The target is an (S)-ureidoglycine aminohydrolase cupin domain-containing protein from Alphaproteobacteria.

Target sequence: MDFFRIIDAESVKPEAGAPAAERIEEGSPRTTTWVASETPDGKTIAGMWEATPGRWRVEYDEWESCTILSGISIVRSSGGAERTVRAGDSFVIEPGFRGTWEVVETTRKVFTVRLP

Starting minibinder: MDEEVRRAMRRLLEALDRAPEPDPDAYGAVSADEARRIIAYLVREGYLTPEEAQKYRNYAALVKSGHAGYLRRKKGAVIRRLRVLREVLREVLQ

Computed backbone of the complex, before any changes:
Amino acid sequence: MDFFRIIDAESVKPEAGAPAAERIEEGSPRTTTWVASETPDGKTIAGMWEATPGRWRVEYDEWESCTILSGISIVRSSGGAERTVRAGDSFVIEPGFRGTWEVVETTRKVFTVRLP
Amino acid sequence: MDEEVRRAMRRLLEALDRAPEPDPDAYGAVSADEARRIIAYLVREGYLTPEEAQKYRNYAALVKSGHAGYLRRKKGAVIRRLRVLREVLREVLQ
């Protein structure tokens, strides 16, 4: 359908990955990314993401909206605060966030990223 | 050049040199602040245009937020730009 993009794992080619090795604190997490849409300037990207158990450092210079579809993860700020996120949770990670993402149970999310 | 920036450049270059074909995951070797300072230095000294620098900042951001998968989808263009960055860093650090 023109001008309409479904975000799902069935119709979009997945890209396998992992957090950069230097950033991994625990486990051997693997990621899968499905890019469903991006704007012509490449600054807004929407898709689906999945990661297997592990914990790694993250640093956000972009804005990201997330909705968790399945699994359990813990997002921890370098300032000490933490939040457990699971299916049905929606949240935003704003530019400047520093901390860790830990996957407790394989976590799948729908995301939209806006690069600066 | 600030010695902290020079050390960070060395770490980034070493990571880009891990294989003949550079990988965006090399940005994992430096912090977000270090990546920004490296790129700002390269623009200030004329090694990169502001437009080129924005693409390297975007690569660093996506790697550090766990979205390197997007970059792998665009593999050819990303690799070509990372080869340029690697050569620039070699020149700066000589």

Every structure and every effect on binding reported here comes from computation, not from experiment.

What happens when the starting binder, the first template, takes the mutations serine 65 to tyrosine and histidine 67 to phenylalanine? Ser65 hydrogen-bonds to target Tyr60 and Glu62, while His67 bonds to target Glu64 and rests against Phe111 and Val113. The modelled interaction gets far weaker, with no reliable binding pose, so the template stays. Crowding and lost hydrogen bonds are plausible causes, though neither mutation can be singled out.

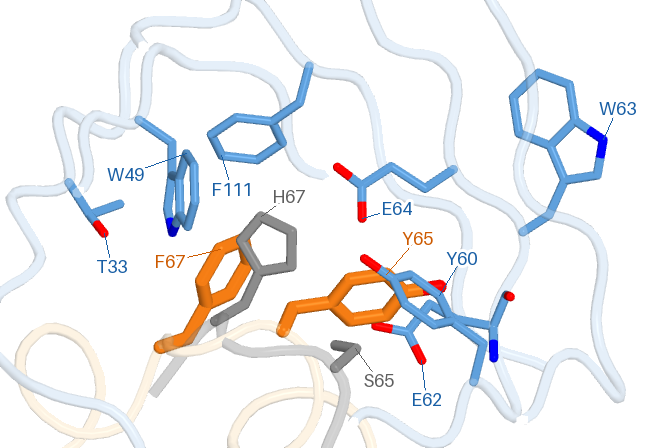
Serine 65 to tyrosine and histidine 67 to phenylalanine, overlaid on the template's pose near target Tyr60, Glu62 and Glu64, with old side chains gray, new ones orange and target residues blue. The close-ups each come from a single predicted structure, whose polar contacts are dashed; the text goes by what most predictions agree on, which may be fewer bonds.

How does the binder fare with lysine 64 to asparagine, arginine 72 to lysine and lysine 74 to arginine? Lys64 pairs with target Glu59 beside the like-charged Arg23, Arg72 grazes target Glu15 and Ala16, and Lys74 pairs with target Glu38. Predicted binding hardly moves, and the variant is set aside. Asn64 trades the salt bridge for a hydrogen bond to target Arg23, perhaps an even exchange, while the other mutations preserve charge and contacts.

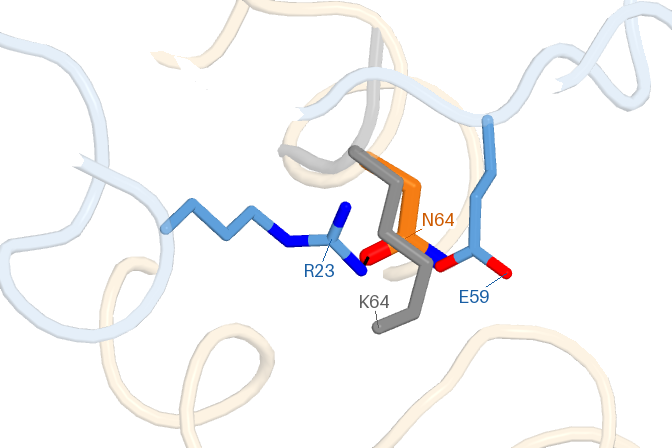
Lysine 64 to asparagine, beside target Arg23 and Glu59.

What about histidine 67 to tyrosine alone, replacing the ring that meets target Glu64, Phe111 and Val113? The modelled interaction weakens, so histidine stays. Tyr67 retains those partners, reaches target Trp49 and hydrogen-bonds to target Lys109. These contacts do not explain the loss, although the larger ring may fit less comfortably.

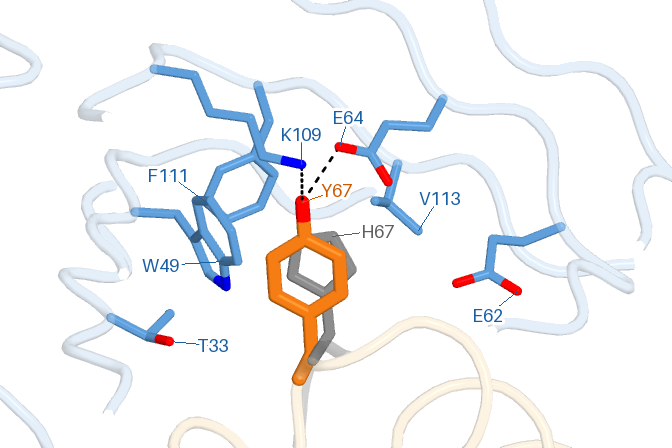
Histidine 67 to tyrosine, among target Trp49, Glu64, Lys109 and Phe111.

What follows from serine 65 to tryptophan with lysine 74 to asparagine? The serine bonds to target Tyr60 and Glu62, and the lysine pairs with target Glu38. This variant's modelled interaction is much weaker, and it is dropped. It cannot be placed dependably on the target. Both variants with an aromatic residue at binder position 65 lose their pose, suggesting limited room there, but each carries another mutation.

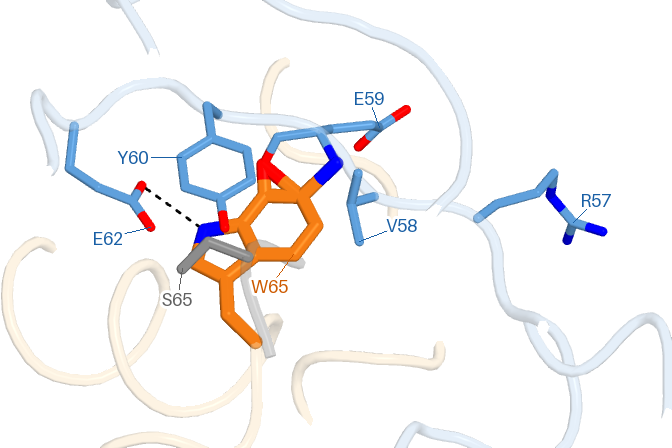
Serine 65 to tryptophan, near target Glu59, Tyr60 and Glu62.

What do aspartate 33 to glutamine, asparagine 58 to tryptophan and glycine 69 to arginine do together? Asn58 leans on target Leu115, whereas Asp33 only brushes target Arg98, and Gly69 target Glu15 and Thr33. The modelled interaction weakens sharply, leaving the template as it is. No trustworthy pose emerges, so added bulk at positions 58 and 69 is only a possible cause.

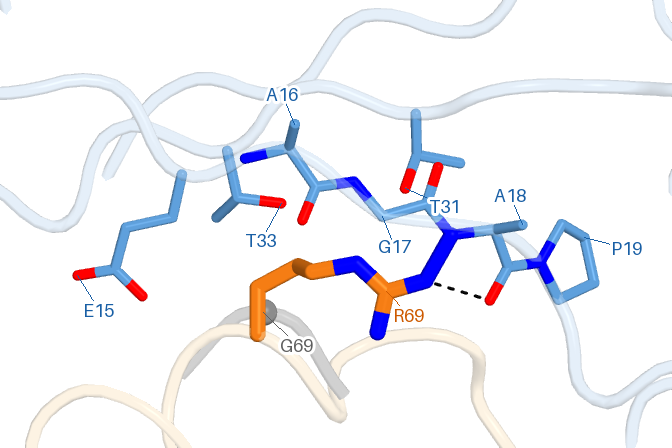
Glycine 69 to arginine, near target Glu15, Thr31 and Thr33.

How about asparagine 58 to arginine, leucine 62 to arginine and lysine 64 to histidine? Asn58 and Leu62 both touch target Leu115, and Lys64 lies against target Arg23 and Glu59. The modelled interaction gets stronger, and this variant becomes the template. Arg58 hydrogen-bonds to the target backbone at Asp41 and Pro116, Arg62 still meets target Leu115, and His64 keeps the backbone bond to target Glu59 without the salt bridge. The new bonds or reduced repulsion from target Arg23 could account for the gain.

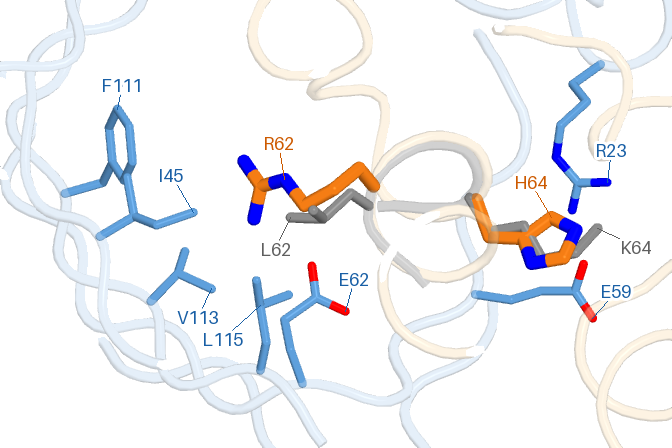
Lysine 64 to histidine and leucine 62 to arginine, with target Arg23, Glu59 and Leu115.

What does histidine 67 to arginine do? In this template, the histidine touches target Trp49 and Phe111 and bonds to target Glu64. The result is a weaker modelled interaction, and His67 is retained. Arg67 forms a salt bridge with target Glu64 but also approaches the positive target Lys109, which may offset the attraction.

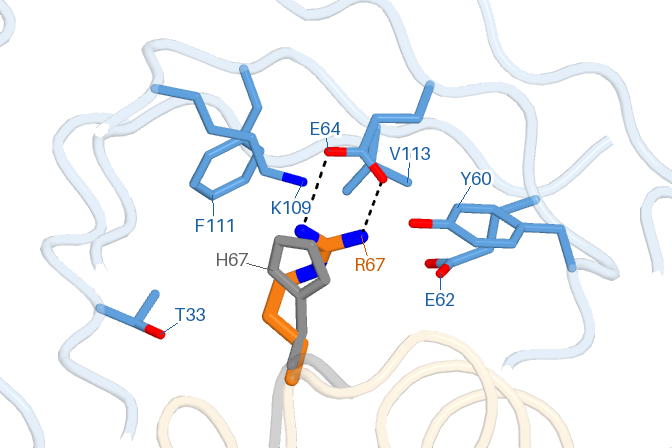
Histidine 67 to arginine, near target Glu64, Lys109 and Phe111.

What if arginine 58 to asparagine and histidine 64 to lysine restore two starting residues? Arg58 bonds to the backbone of target Asp41 and Pro116, and His64 contacts target Arg23 and Glu59. The modelled interaction loses strength, so the template holds. Asn58 still finds target backbone, at Asp41 and Gly42, but Lys64 returns a positive charge beside target Arg23. At least one of the replaced residues therefore appears to contribute.

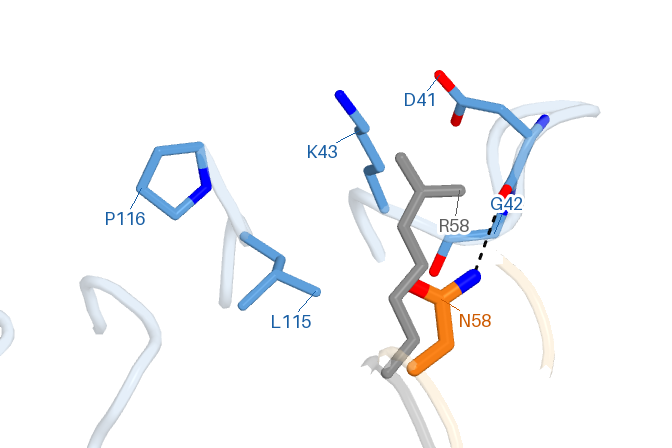
Arginine 58 to asparagine, beside target Asp41, Gly42 and Leu115.

What comes of glycine 28 to alanine, at a position that just skims target Ala20, Glu22 and Arg23? The modelled interaction is essentially unchanged, and glycine remains. Ala28 settles against target Glu22 and Arg23, but this small addition, accompanied by contact shifts elsewhere, seems to bring no net benefit.

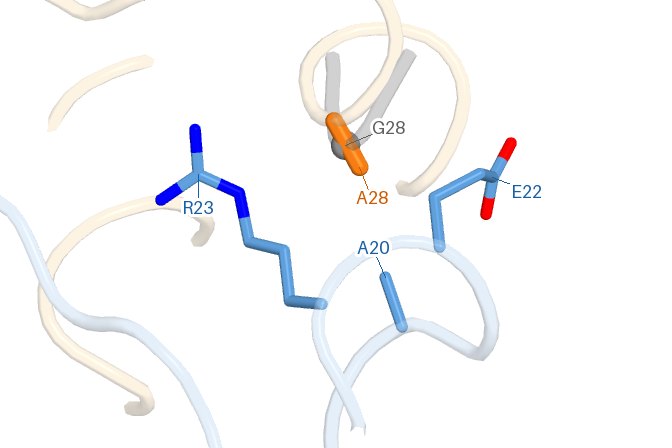
Glycine 28 to alanine, facing target Ala20, Glu22 and Arg23.

How do arginine 36 to histidine, arginine 58 to methionine and histidine 67 to tryptophan combine? Arg36 pairs with target Asp61, Arg58 bonds to target backbone, and His67 bonds to target Glu64. Together the mutations weaken the modelled interaction, and none is kept. His36 has a hydrogen bond in place of the salt bridge, Met58 retains only target Leu115, and Trp67 spreads onto target Thr33 and Lys109. Lost polar contacts or an oversized ring could be responsible.

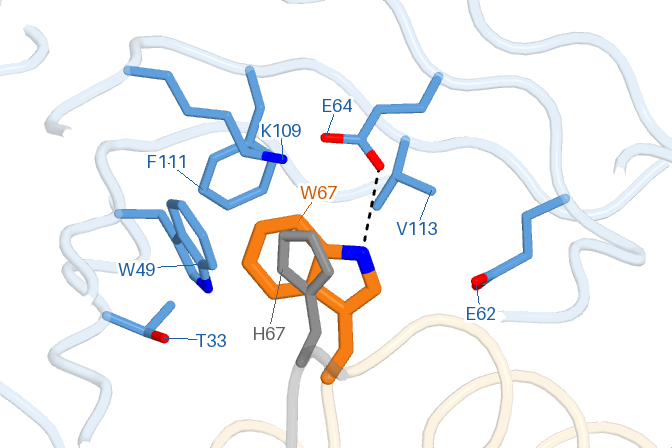
Histidine 67 to tryptophan, among target Thr33, Trp49, Glu64 and Lys109.

What is the effect of aspartate 25 to leucine with valine 63 to glutamate? Both original residues make only glancing contact, Asp25 with target Ala18 and Ala20, and Val63 with target Ala20 and Arg23. The modelled interaction gets weaker, and the variant is discarded. Leu25 rests on target Ala20, Glu63 finds no charged partner, and binder Arg73 loses its salt bridge to target Glu38. Either the unpaired charge or the lost bridge might outweigh the new packing.

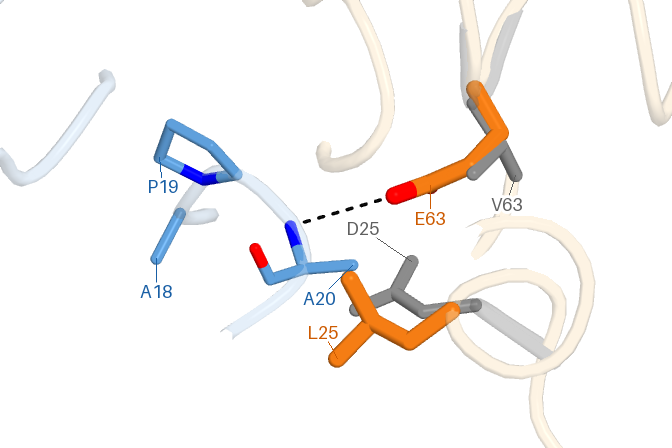
Aspartate 25 to leucine and valine 63 to glutamate, near target Ala18, Pro19 and Ala20.

And alanine 32 to tyrosine? The alanine sits against target Glu59 and hydrogen-bonds to it through its own backbone. A far weaker modelled interaction results, so Ala32 stays. Tyr32 keeps that bond and adds one to target Asp61, but binder Asp33 now lies near the like-charged target Glu59, and binder Arg58 leaves target Leu115. The large ring may be shifting how the whole binder sits.

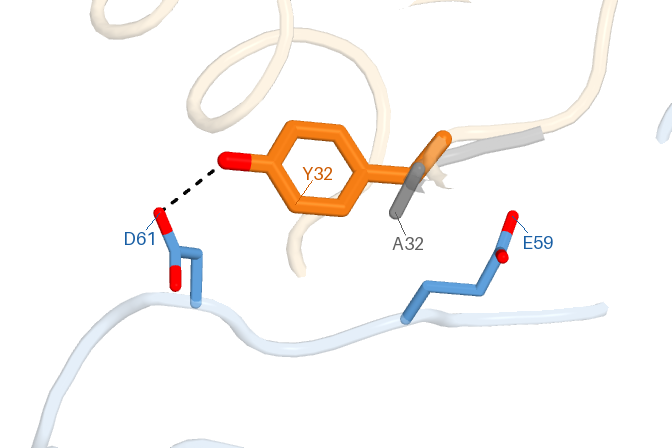
Alanine 32 to tyrosine, beside target Glu59 and Asp61.

What does aspartate 25 to asparagine make of the faint contact with target Ala18 and Ala20? It strengthens the modelled interaction and joins the template. Asn25 hydrogen-bonds to the backbone of target Ala18 and lies against Ala20. An amide can donate a hydrogen bond to a backbone carbonyl, which neither charged aspartate nor leucine can do with its side chain, and this probably explains the gain.

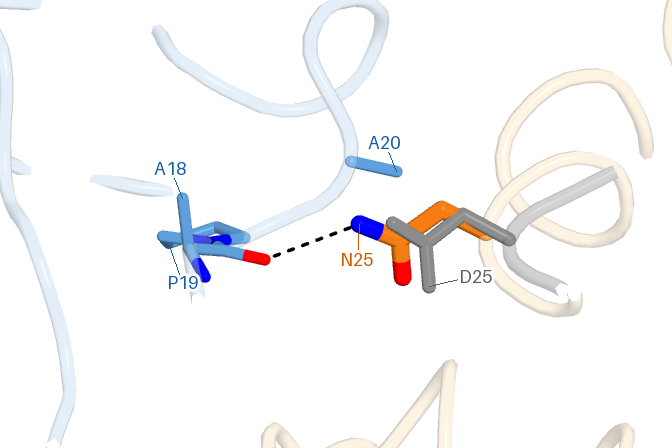
Aspartate 25 to asparagine, along target Ala18, Pro19 and Ala20.

How does glycine 69 to glutamate play out, where the glycine scarcely reaches target Glu15 and Thr33? Predicted binding stays about level, and the mutation is not adopted. Glu69 lies along target Glu15 to Gly17 and hydrogen-bonds to target Thr31 and Thr33. The cost of stripping water from its carboxylate may cancel what those bonds offer.

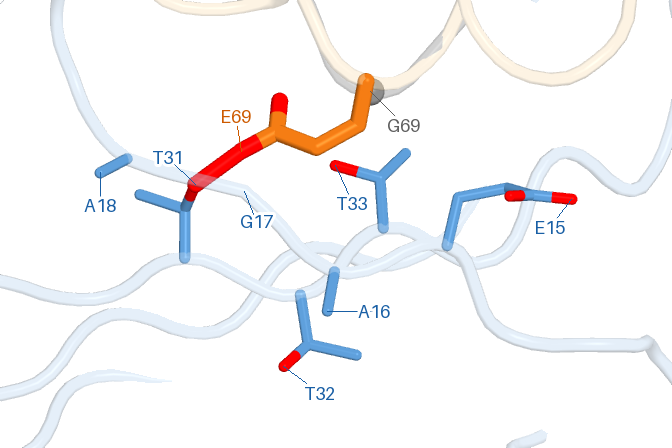
Glycine 69 to glutamate, with target Glu15, Thr31 and Thr33.

What results from histidine 67 to arginine, arginine 73 to glutamine and arginine 80 to isoleucine? His67 nestles among target Trp49, Glu64, Phe111 and Val113. Arg73 touches target Glu15 and Val35 and pairs with Glu38, while Arg80 has no lasting partner. The modelled interaction weakens, and the template is unchanged. Arg67 again nears target Lys109, Gln73 keeps only target Glu15, and Ile80 remains unengaged. Arg67 is unfavorable alone in the earlier template, and losing the Glu38 bridge may add to that.

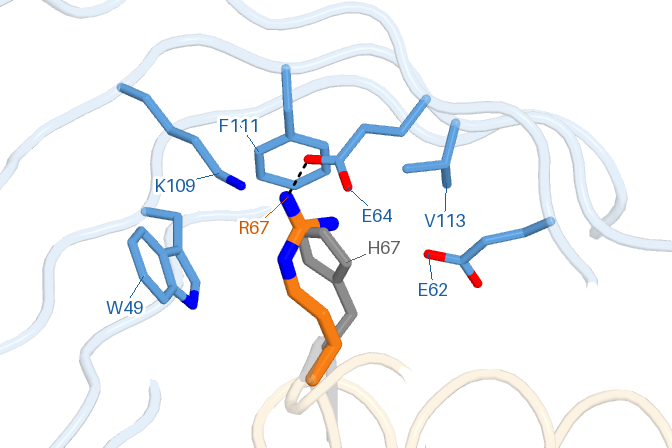
Histidine 67 to arginine, among target Trp49, Glu64 and Lys109.

What about arginine 36 to lysine with arginine 58 to glutamate? Arg36 pairs with target Asp61, and Arg58 now bonds to the backbone of target Asp41 and Gly42 and touches Leu115. The modelled interaction grows stronger, and both mutations enter the template. Lys36 preserves the salt bridge, Glu58 keeps only target Leu115, and binder Arg62 picks up a backbone bond to target Gly42. A negative charge may suit the nearby target Lys43, but neither mutation is tested alone.

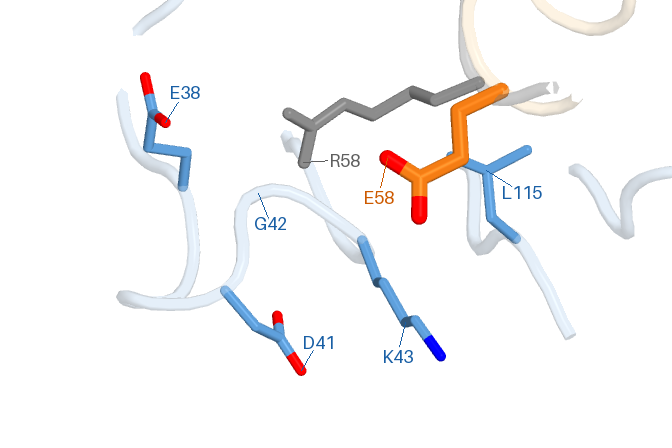
Arginine 58 to glutamate, near target Gly42, Lys43 and Leu115.

What happens with arginine 18 to tyrosine, where the arginine forms a salt bridge with target Glu22? The modelled interaction becomes weaker, so Arg18 stays. Tyr18 makes no sustained target contact, and binder His67 slips from target Val113. The missing charge pair is the likeliest cause.

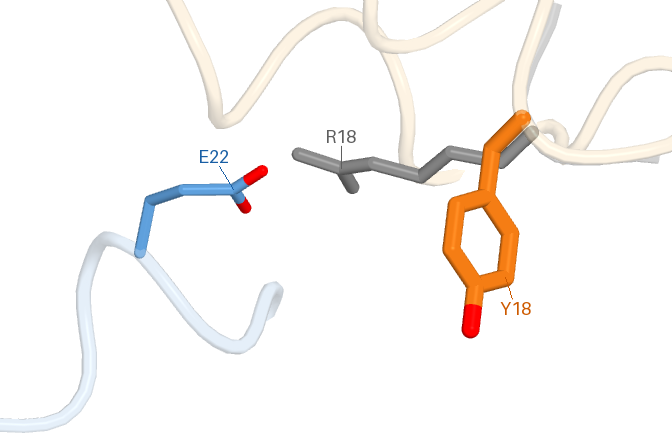
Arginine 18 to tyrosine, opposite target Glu22.

The best design carries aspartate 25 to asparagine, arginine 36 to lysine, asparagine 58 to glutamate, leucine 62 to arginine and lysine 64 to histidine. Its modelled interaction is far stronger than the starting binder's, and its interface is predicted with confidence.

Final sequence: MDEEVRRAMRRLLEALDRAPEPDPNAYGAVSADEAKRIIAYLVREGYLTPEEAQKYREYAARVHSGHAGYLRRKKGAVIRRLRVLREVLREVLQ

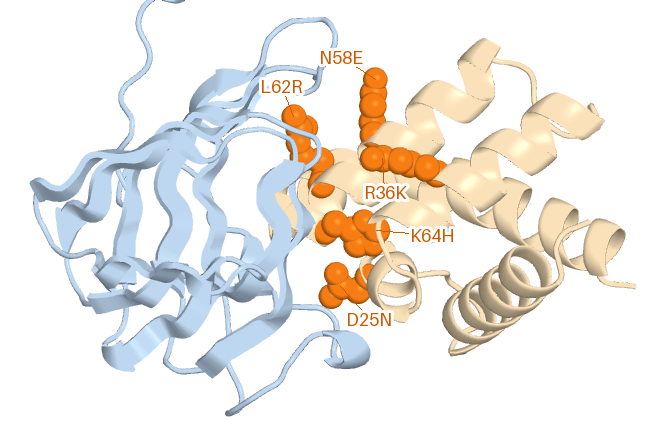
The final complex, with the target pale blue, the binder pale orange and side chains that differ from the start as orange spheres.

For this target, the predictions favor compact residues at the heart of the interface: binder His67 against target Glu64 and Phe111, Ser65 bonded to target Tyr60 and Glu62, and Ala32 against target Glu59. Around them, positive binder side chains meet the target's acids, with Arg18 at Glu22, Lys36 at Asp61, Arg62 at Glu62, and Arg73 and Lys74 at Glu38. Binder Tyr70, never mutated, also bonds to that glutamate and covers target Val35 and Ile45.

The predictions also favor an amide at binder position 25, facing the backbone of target Ala18. Binder His64 beside target Arg23 and Glu58 beside target Leu115 are supported only in combination with other mutations. The changes to avoid are a bulky ring at 32 and probably 65, larger or positively charged replacements at 67, and loss of the salt bridge at 18. Extra contacts alone, as at 28 and 69, need not strengthen predicted binding.